# Mutations in a minibinder against an MpsC domain protein

The starting design was a 75-residue helical minibinder that laid its second and third helices against the β-strands of its target, a Na+-translocating membrane potential-generating system MpsC domain-containing protein from Lactobacillales. All structures and binding outcomes described here were computed, and none was measured.

Target sequence: MREYAKVNRIVSEFMNLFDEYNINKYQMDLCIATDKQSTSVIKFDGKKADLPQSFIDQLDDLNARRQPEIEYYYEDLLGIRNDTFNTEILAAAIDYVTFDVTETGFLIYIERVYH

Starting binder sequence: MTADEILDYGGEVLALIENDEYFKYEARDLSGMMNFLDLVKDSEYKETRERAKAKLEAVIAKTLVTIEEKEAARQ

The two are predicted to dock like this:
Amino acid sequence: MREYAKVNRIVSEFMNLFDEYNINKYQMDLCIATDKQSTSVIKFDGKKADLPQSFIDQLDDLNARRQPEIEYYYEDLLGIRNDTFNTEILAAAIDYVTFDVTETGFLIYIERVYH
Amino acid sequence: MTADEILDYGGEVLALIENDEYFKYEARDLSGMMNFLDLVKDSEYKETRERAKAKLEAVIAKTLVTIEEKEAARQ
Repeated sequence: MREYAKVNRIVSEFMNLFDEYNINKYQMDLCIATDKQSTSVIKFDGKKADLPQSFIDQLDDLNARRQPEIEYYYEDLLGIRNDTFNTEILAAAIDYVTFDVTETGFLIYIERVYH
Repeated sequence: MTADEILDYGGEVLALIENDEYFKYEARDLSGMMNFLDLVKDSEYKETRERAKAKLEAVIAKTLVTIEEKEAARQ
């Protein structure tokens, strides 16, 4: 699968998360890696008041589930059925994620290295 | 410490490990948090700036401990 398509699937999974939490207003900044060992960067800046702790817990789960050596095993599963957010599959596709959640919105910062 | 001072210190720590495959995940975590602080250090929201600074300080401290532990383990 092309690197661009893998990044598209990652974005789609985050959009499923946003749909689950009724987040309808956000900006995305996207830089897609074009060469092996370069890094794709995805930034989400969204507006949503009073996001529940479960939203934060799901983002924390992405960090806790990042698995160094199993990325290839899960990457073909990413985005196959996407009516729910899947942290286990998504975490295997992401090299780094961090976020800041406030009373009025959120910032999510994601990195993925092109292997 | 200012954001720039923390970033400079993070860069010194990153230099210890960035070319060593044994530390690839530690380097990724440190570099990623440095990139996040650099993104938000000029945010108009003080709380965002302060949380990001604290997160990077914590990651630097954790990285230094992990370097010590993993070096001892491979000796």

Along binder helix 2, Y25 rested on target P68, R28 formed a salt bridge with target D95, and the backbone of M33 hydrogen-bonded to target Y96. Further along, binder N35, F36 and L39 covered a patch made of target K43, T98, Y109 and E111. From helix 3, T48 and R51 converged on target D100, while K55 reached the backbone of target F99. Each mutant was made from the working design, meaning the best one up to that point.

## N35R/R51K

Binder N35 lay against target Y109 and hydrogen-bonded to target E111, while binder R51 paired with target D100. Replacing both was predicted to weaken binding greatly, and the starting design was kept. The mutant had no reliable placement on the target. Arginine may have been too long for position 35, or lysine a poorer partner for the aspartate.

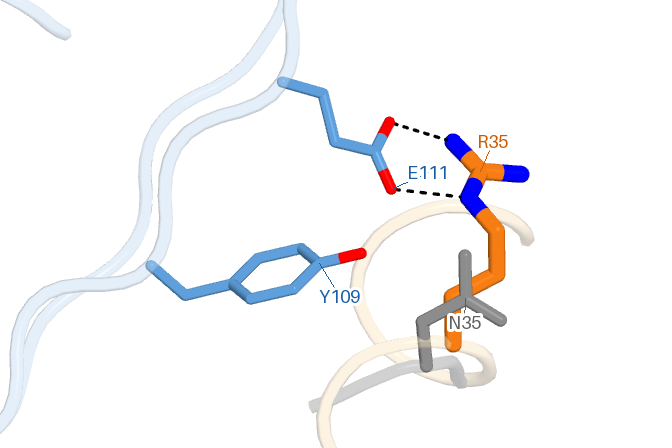
Binder N35R near target Y109 and E111, with the old side chain gray, the new one orange and target residues blue, as in all close-ups. Here and below, any dashes link polar atoms that lie close in one sampled model; the text counts only contacts that most of the models share.

## T48N

The hydroxyl of binder T48, in helix 3, hydrogen-bonded to target D100. With asparagine there, predicted affinity was far lower. No trustworthy bound structure emerged, but a likely reason is geometry: an amide can also donate a hydrogen bond, only at a different reach and angle.

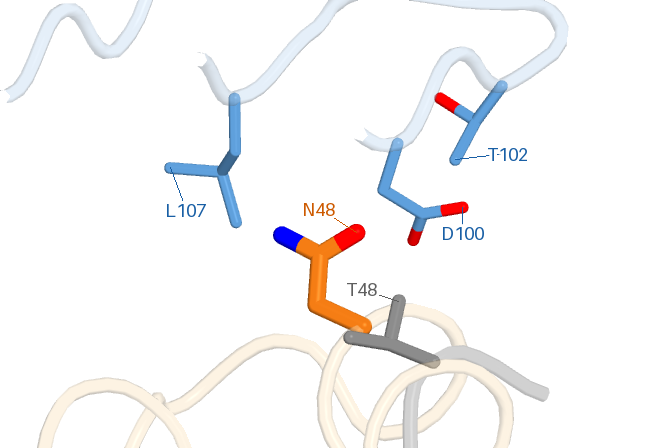
Binder T48N with target D100, T102 and L107.

## R51F

This mutation changed only binder R51, the salt-bridge partner of target D100. The mutant was a much poorer predicted binder, and its position on the target was uncertain. Phenylalanine offers neither charge nor hydrogen bonds to a carboxylate, so loss of the ion pair was the probable cause.

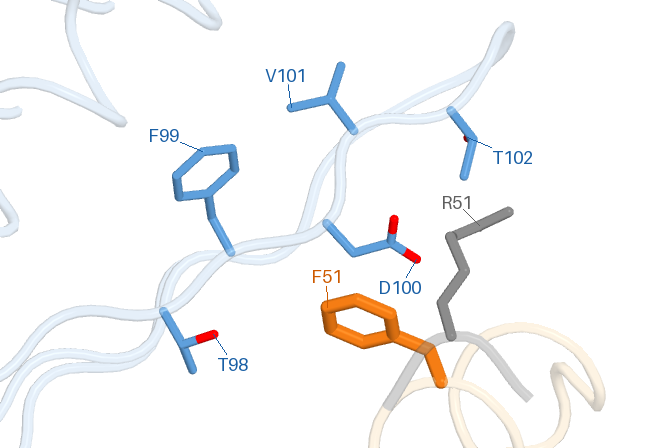
Binder R51F beside the target strand from T98 to T102.

## F36M/R51P

Binder F36 sat against target T98 and Y109, and here it was mutated along with binder R51, the partner of target D100. The pair was expected to hurt badly. New contacts could not be assigned. Proline removes the charge and tends to disrupt a helix, while methionine gives up a flat ring, so either could have contributed.

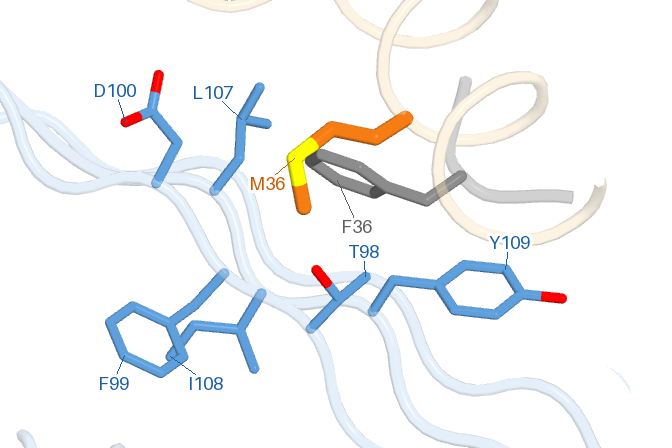
Binder F36M among target T98, F99, D100, L107 and Y109.

## R28E/F36L

In helix 2, R28 formed an ion pair with target D95, and F36 covered target T98 and Y109. This mutant was predicted to bind far worse and found no convincing docked position. Glutamate would plausibly be repelled by the aspartate, although the smaller leucine may have cost packing too.

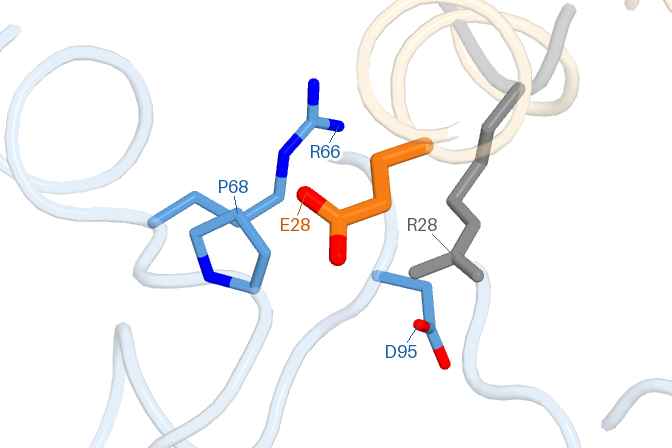
Binder R28E, laid onto the earlier design's pose, with target R66, P68 and D95.

## Q75N

Binder Q75, the last residue of the chain, had no persistent contact with the target. Shortening it left predicted affinity essentially unchanged, and the mutation was not kept. The asparagine was just as uninvolved, as one might expect of a terminus outside the interface.

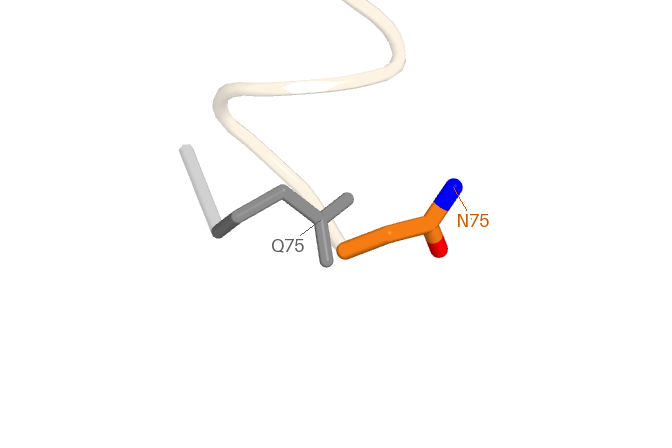
Binder Q75N, with no target residue near enough to draw.

## Y25H/G32Y

Binder Y25 leaned on target P68, and binder G32 grazed target Y96, Y109 and E111. Together the mutations were predicted to weaken binding sharply. There was no dependable complex to inspect. A tyrosine may not have fitted where glycine let the helix approach the sheet, and histidine may have covered the proline less well.

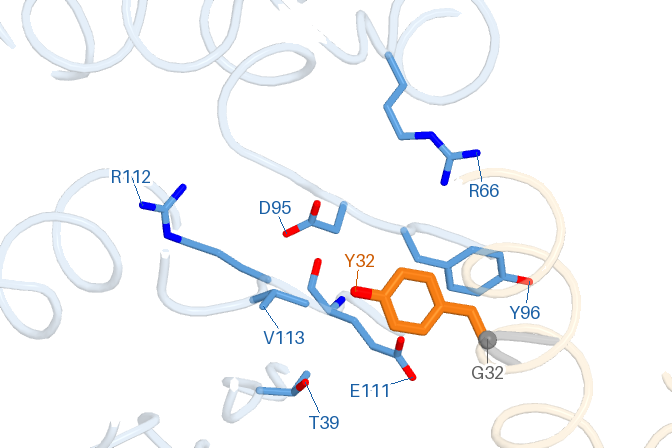
Binder G32Y, laid onto the earlier design's pose, with target residues including D95, Y96 and E111.

## S43N

Binder S43, in the loop between helices 2 and 3, made no lasting contact with the target. Asparagine gave a much better predicted binder, and S43N entered the working design. N43 only brushed target L107, while binder T48 now packed against target D100 as well as hydrogen-bonding to it. These small changes hardly explain so large a gain. Asparagine may have favored a loop shape that seated helix 3 better.

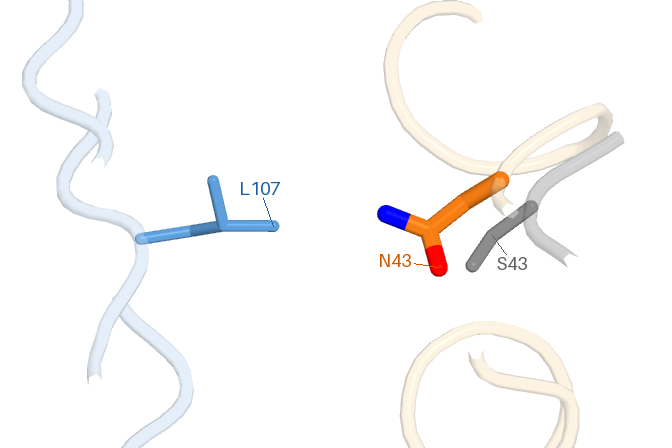
Binder S43N next to target L107.

## N35Y/F36Y

Binder N35 and F36 both touched target Y109, with N35 also bonded to target E111 and F36 resting on target T98. With tyrosine at both positions, predicted affinity fell steeply. The binder could no longer be placed with confidence, perhaps because this closely fitted patch had no room for an extra ring or hydroxyl.

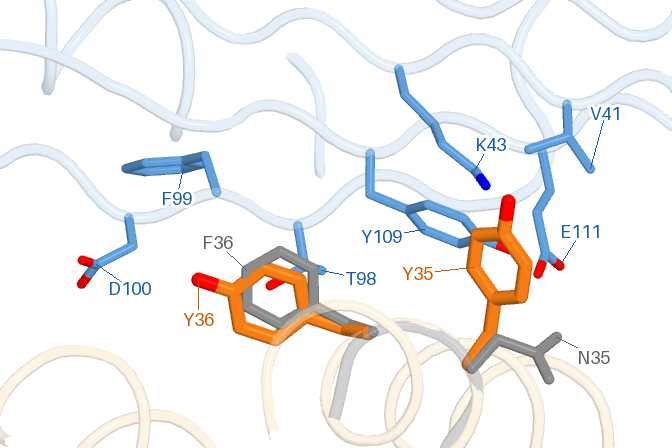
Binder N35Y/F36Y, laid onto the earlier design's pose, with target residues including T98, Y109 and E111.

## G32A/T48R

Binder G32 lay just within reach of target Y96, Y109 and E111, and binder T48 was fitted against target D100. Enlarging both was expected to hurt severely. The bound arrangement was unresolved. Arginine suits an aspartate in charge but was probably too long to replace threonine, and even a methyl at position 32 may have crowded the sheet.

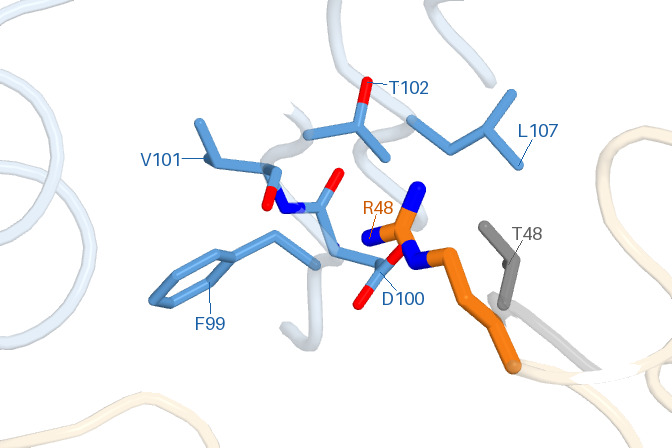
Binder T48R, laid onto the earlier design's pose, with target residues including D100, T102 and L107.

## K46E

Binder K46 sat in the loop before helix 3 without a steady partner on the target. Reversing its charge was predicted to weaken binding, so the working design still carried S43N alone. The glutamate found no partner either, although binder F36 gained contact with target L107. The contacts did not explain the loss.

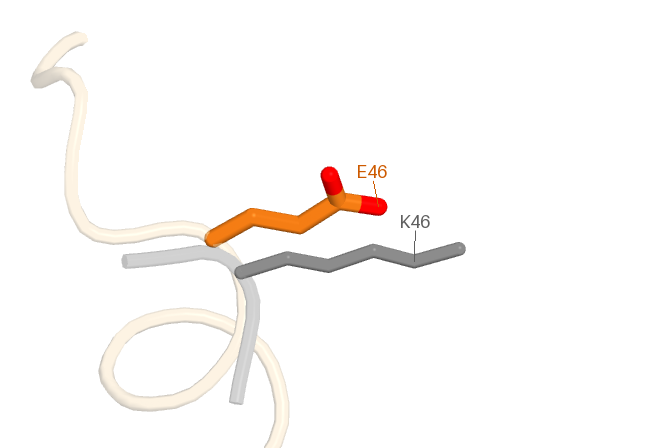
Binder K46E, with no target residue close enough to show.

## D29Q/M33E

Both positions were near target Y96, which binder D29 touched lightly and binder M33 bonded through its backbone. The mutant was predicted to bind worse. Yet both new side chains packed against that tyrosine, and E33 added a hydrogen bond to it. Binder N35, F36 and V40 also gained interactions with target Y109, F99 and L107, respectively. The contacts gave no clear reason for the decline, though partly burying a glutamate may have been costly.

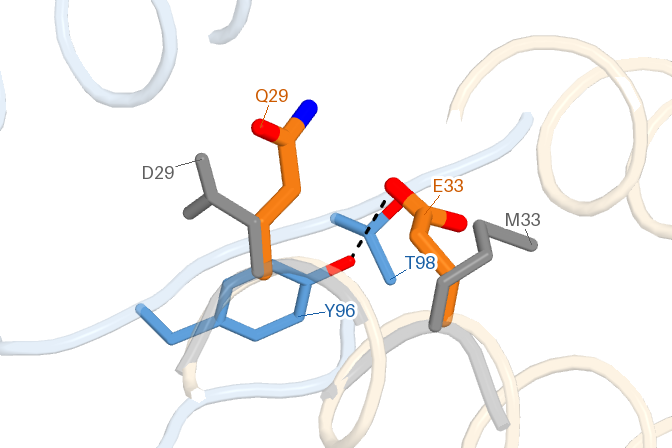
Binder D29Q/M33E with target Y96 and T98.

## D29S/L39E

Binder D29 skimmed target Y96, and binder L39 lay against target K43. Predicted affinity was much lower for the double mutant. S29 hydrogen-bonded to target R66 and E39 formed a salt bridge with target K43, but binder T48 lost its packing on target D100. The new polar pairs may have been poor compensation for a hydrophobic leucine and a well-seated helix 3.

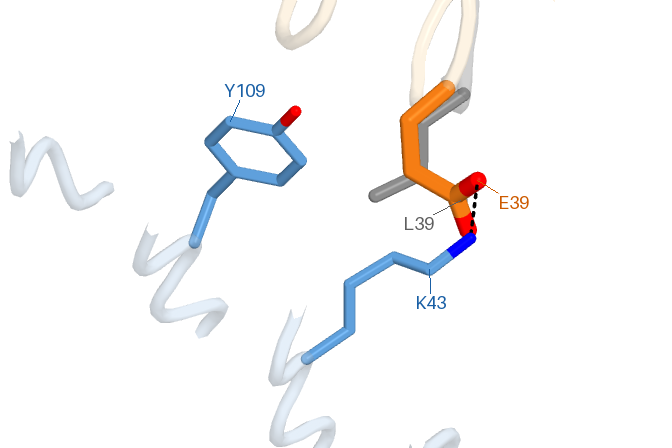
Binder L39E with target K43 and Y109.

## K46E/E47G

Neither K46 nor E47 in the binder loop engaged the target consistently. Mutating them together was predicted to strengthen binding, and both mutations joined S43N in the working design. E46 now packed against and hydrogen-bonded to target T102 and T104, and binder F36 gained contact with target D100 and L107. G47 made no steady contact itself. Since K46E alone had been unfavorable, glycine probably let the loop turn the glutamate toward the threonines, or helped by removing a neighboring negative charge. E47G was not tested alone.

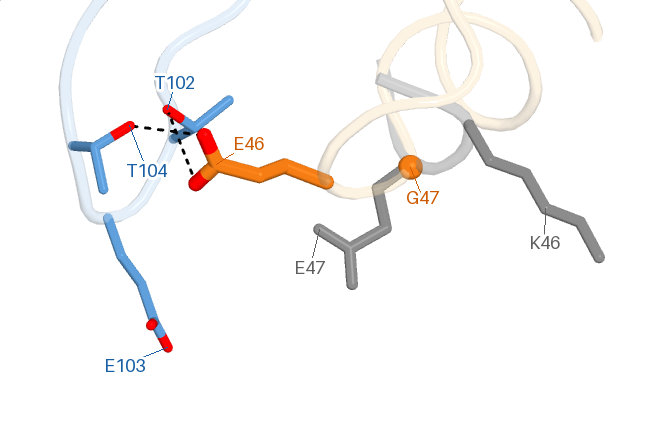
Binder K46E/E47G with target T102, E103 and T104, the old binder laid onto the new pose.

## D29E/M33R

Binder D29 had a glancing contact with target Y96, to which the backbone of binder M33 was bonded. This pair of mutations made a far poorer predicted binder. E29 packed against target Y96, R33 hydrogen-bonded to target Y96 and T98, and binder E46 reached the backbone of target E103. However, binder K55 lost its bond to the backbone of target F99, suggesting that the new side chains were accommodated at the expense of helix 3.

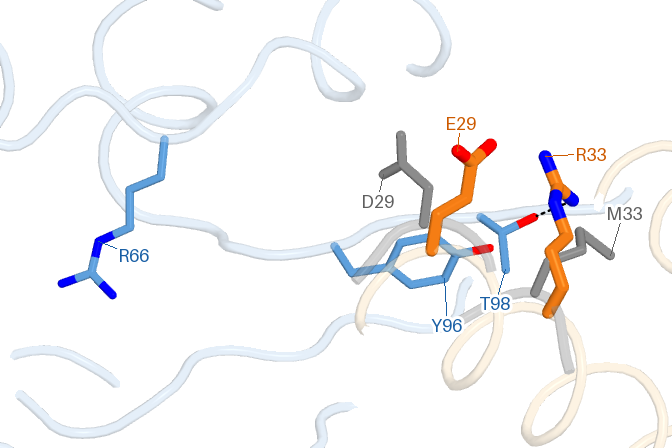
Binder D29E/M33R with target R66, Y96 and T98.

## E46N

Binder E46 held target T102 and T104 through packing and hydrogen bonds. Asparagine in its place was predicted to weaken binding greatly. N46 kept no regular contact with the target, and binder F36 drew away from target D100. The shorter, neutral amide apparently lacked the reach or acceptor strength to hold the threonine hydroxyls.

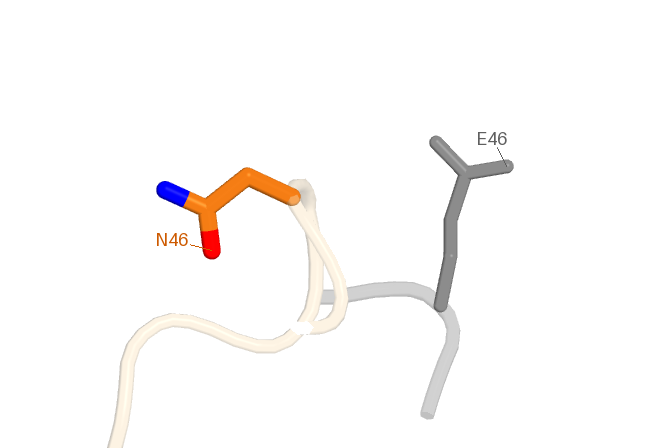
Binder E46N, the old binder laid onto the new pose, with no target residue near enough to draw.

## R28Q/E46K

Binder R28 paired with target D95, though close to the like charge of target R66, and binder E46 bonded to target T102 and T104. The combination was expected to hurt and was not kept. Q28 still lay against target D95 and hydrogen-bonded to target R65, which also gained a salt bridge with binder D29. K46 merely grazed target T102, and binder F36 lost contact with target L107. Losing the original salt bridge and the threonine bonds probably outweighed the new interactions.

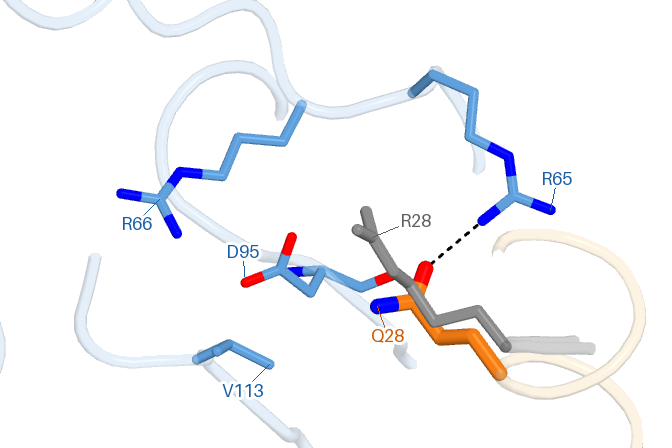
Binder R28Q with target R65, R66, D95 and V113.

## S43N/K46E/E47G

The best design overall carried S43N/K46E/E47G and was predicted to bind far better than the start, with a confidently modelled interface. All its mutations lay in the loop between helices 2 and 3.

Final binder sequence: MTADEILDYGGEVLALIENDEYFKYEARDLSGMMNFLDLVKDNEYEGTRERAKAKLEAVIAKTLVTIEEKEAARQ

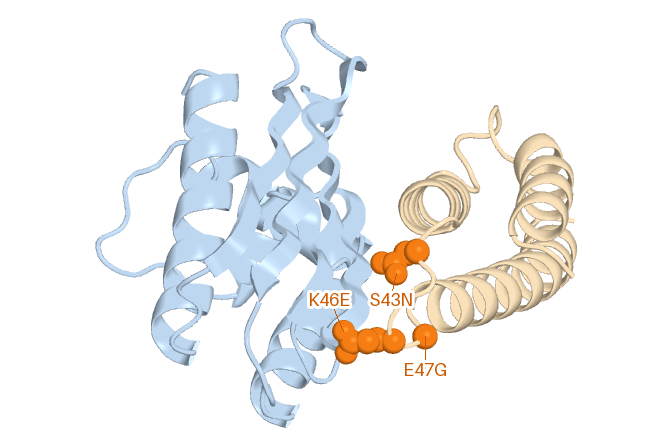
The whole final complex, with the target pale blue, the binder pale orange and side chains that differ from the start as orange spheres.

## What the predictions favored

The predictions favored a binder that met target D100 with a threonine at position 48 and an arginine at 51, and met target T102 and T104 with a glutamate at 46. Single mutations supported each of these, as well as asparagine at binder position 43. The glutamate helped only when glycine followed it, so the loop was best treated as a unit.

On helix 2, the favored binder kept a positive R28 for target D95, a compact polar N35 for target Y109 and E111, an aromatic F36 across the sheet, a hydrophobic L39 against target K43, and a small G32. These preferences were less certain, because each position was changed only in double mutants. Hydrogen bonds from the binder M33 backbone to target Y96, and from binder K55 to the target F99 backbone, completed the interface.

The changes to avoid were those that disturbed the partners of target D100 or added bulk where helix 2 approached the sheet. Extra polar contacts from binder positions 29, 33 and 39 were also a poor guide, since every mutant that replaced those residues gained such contacts and still had lower predicted affinity.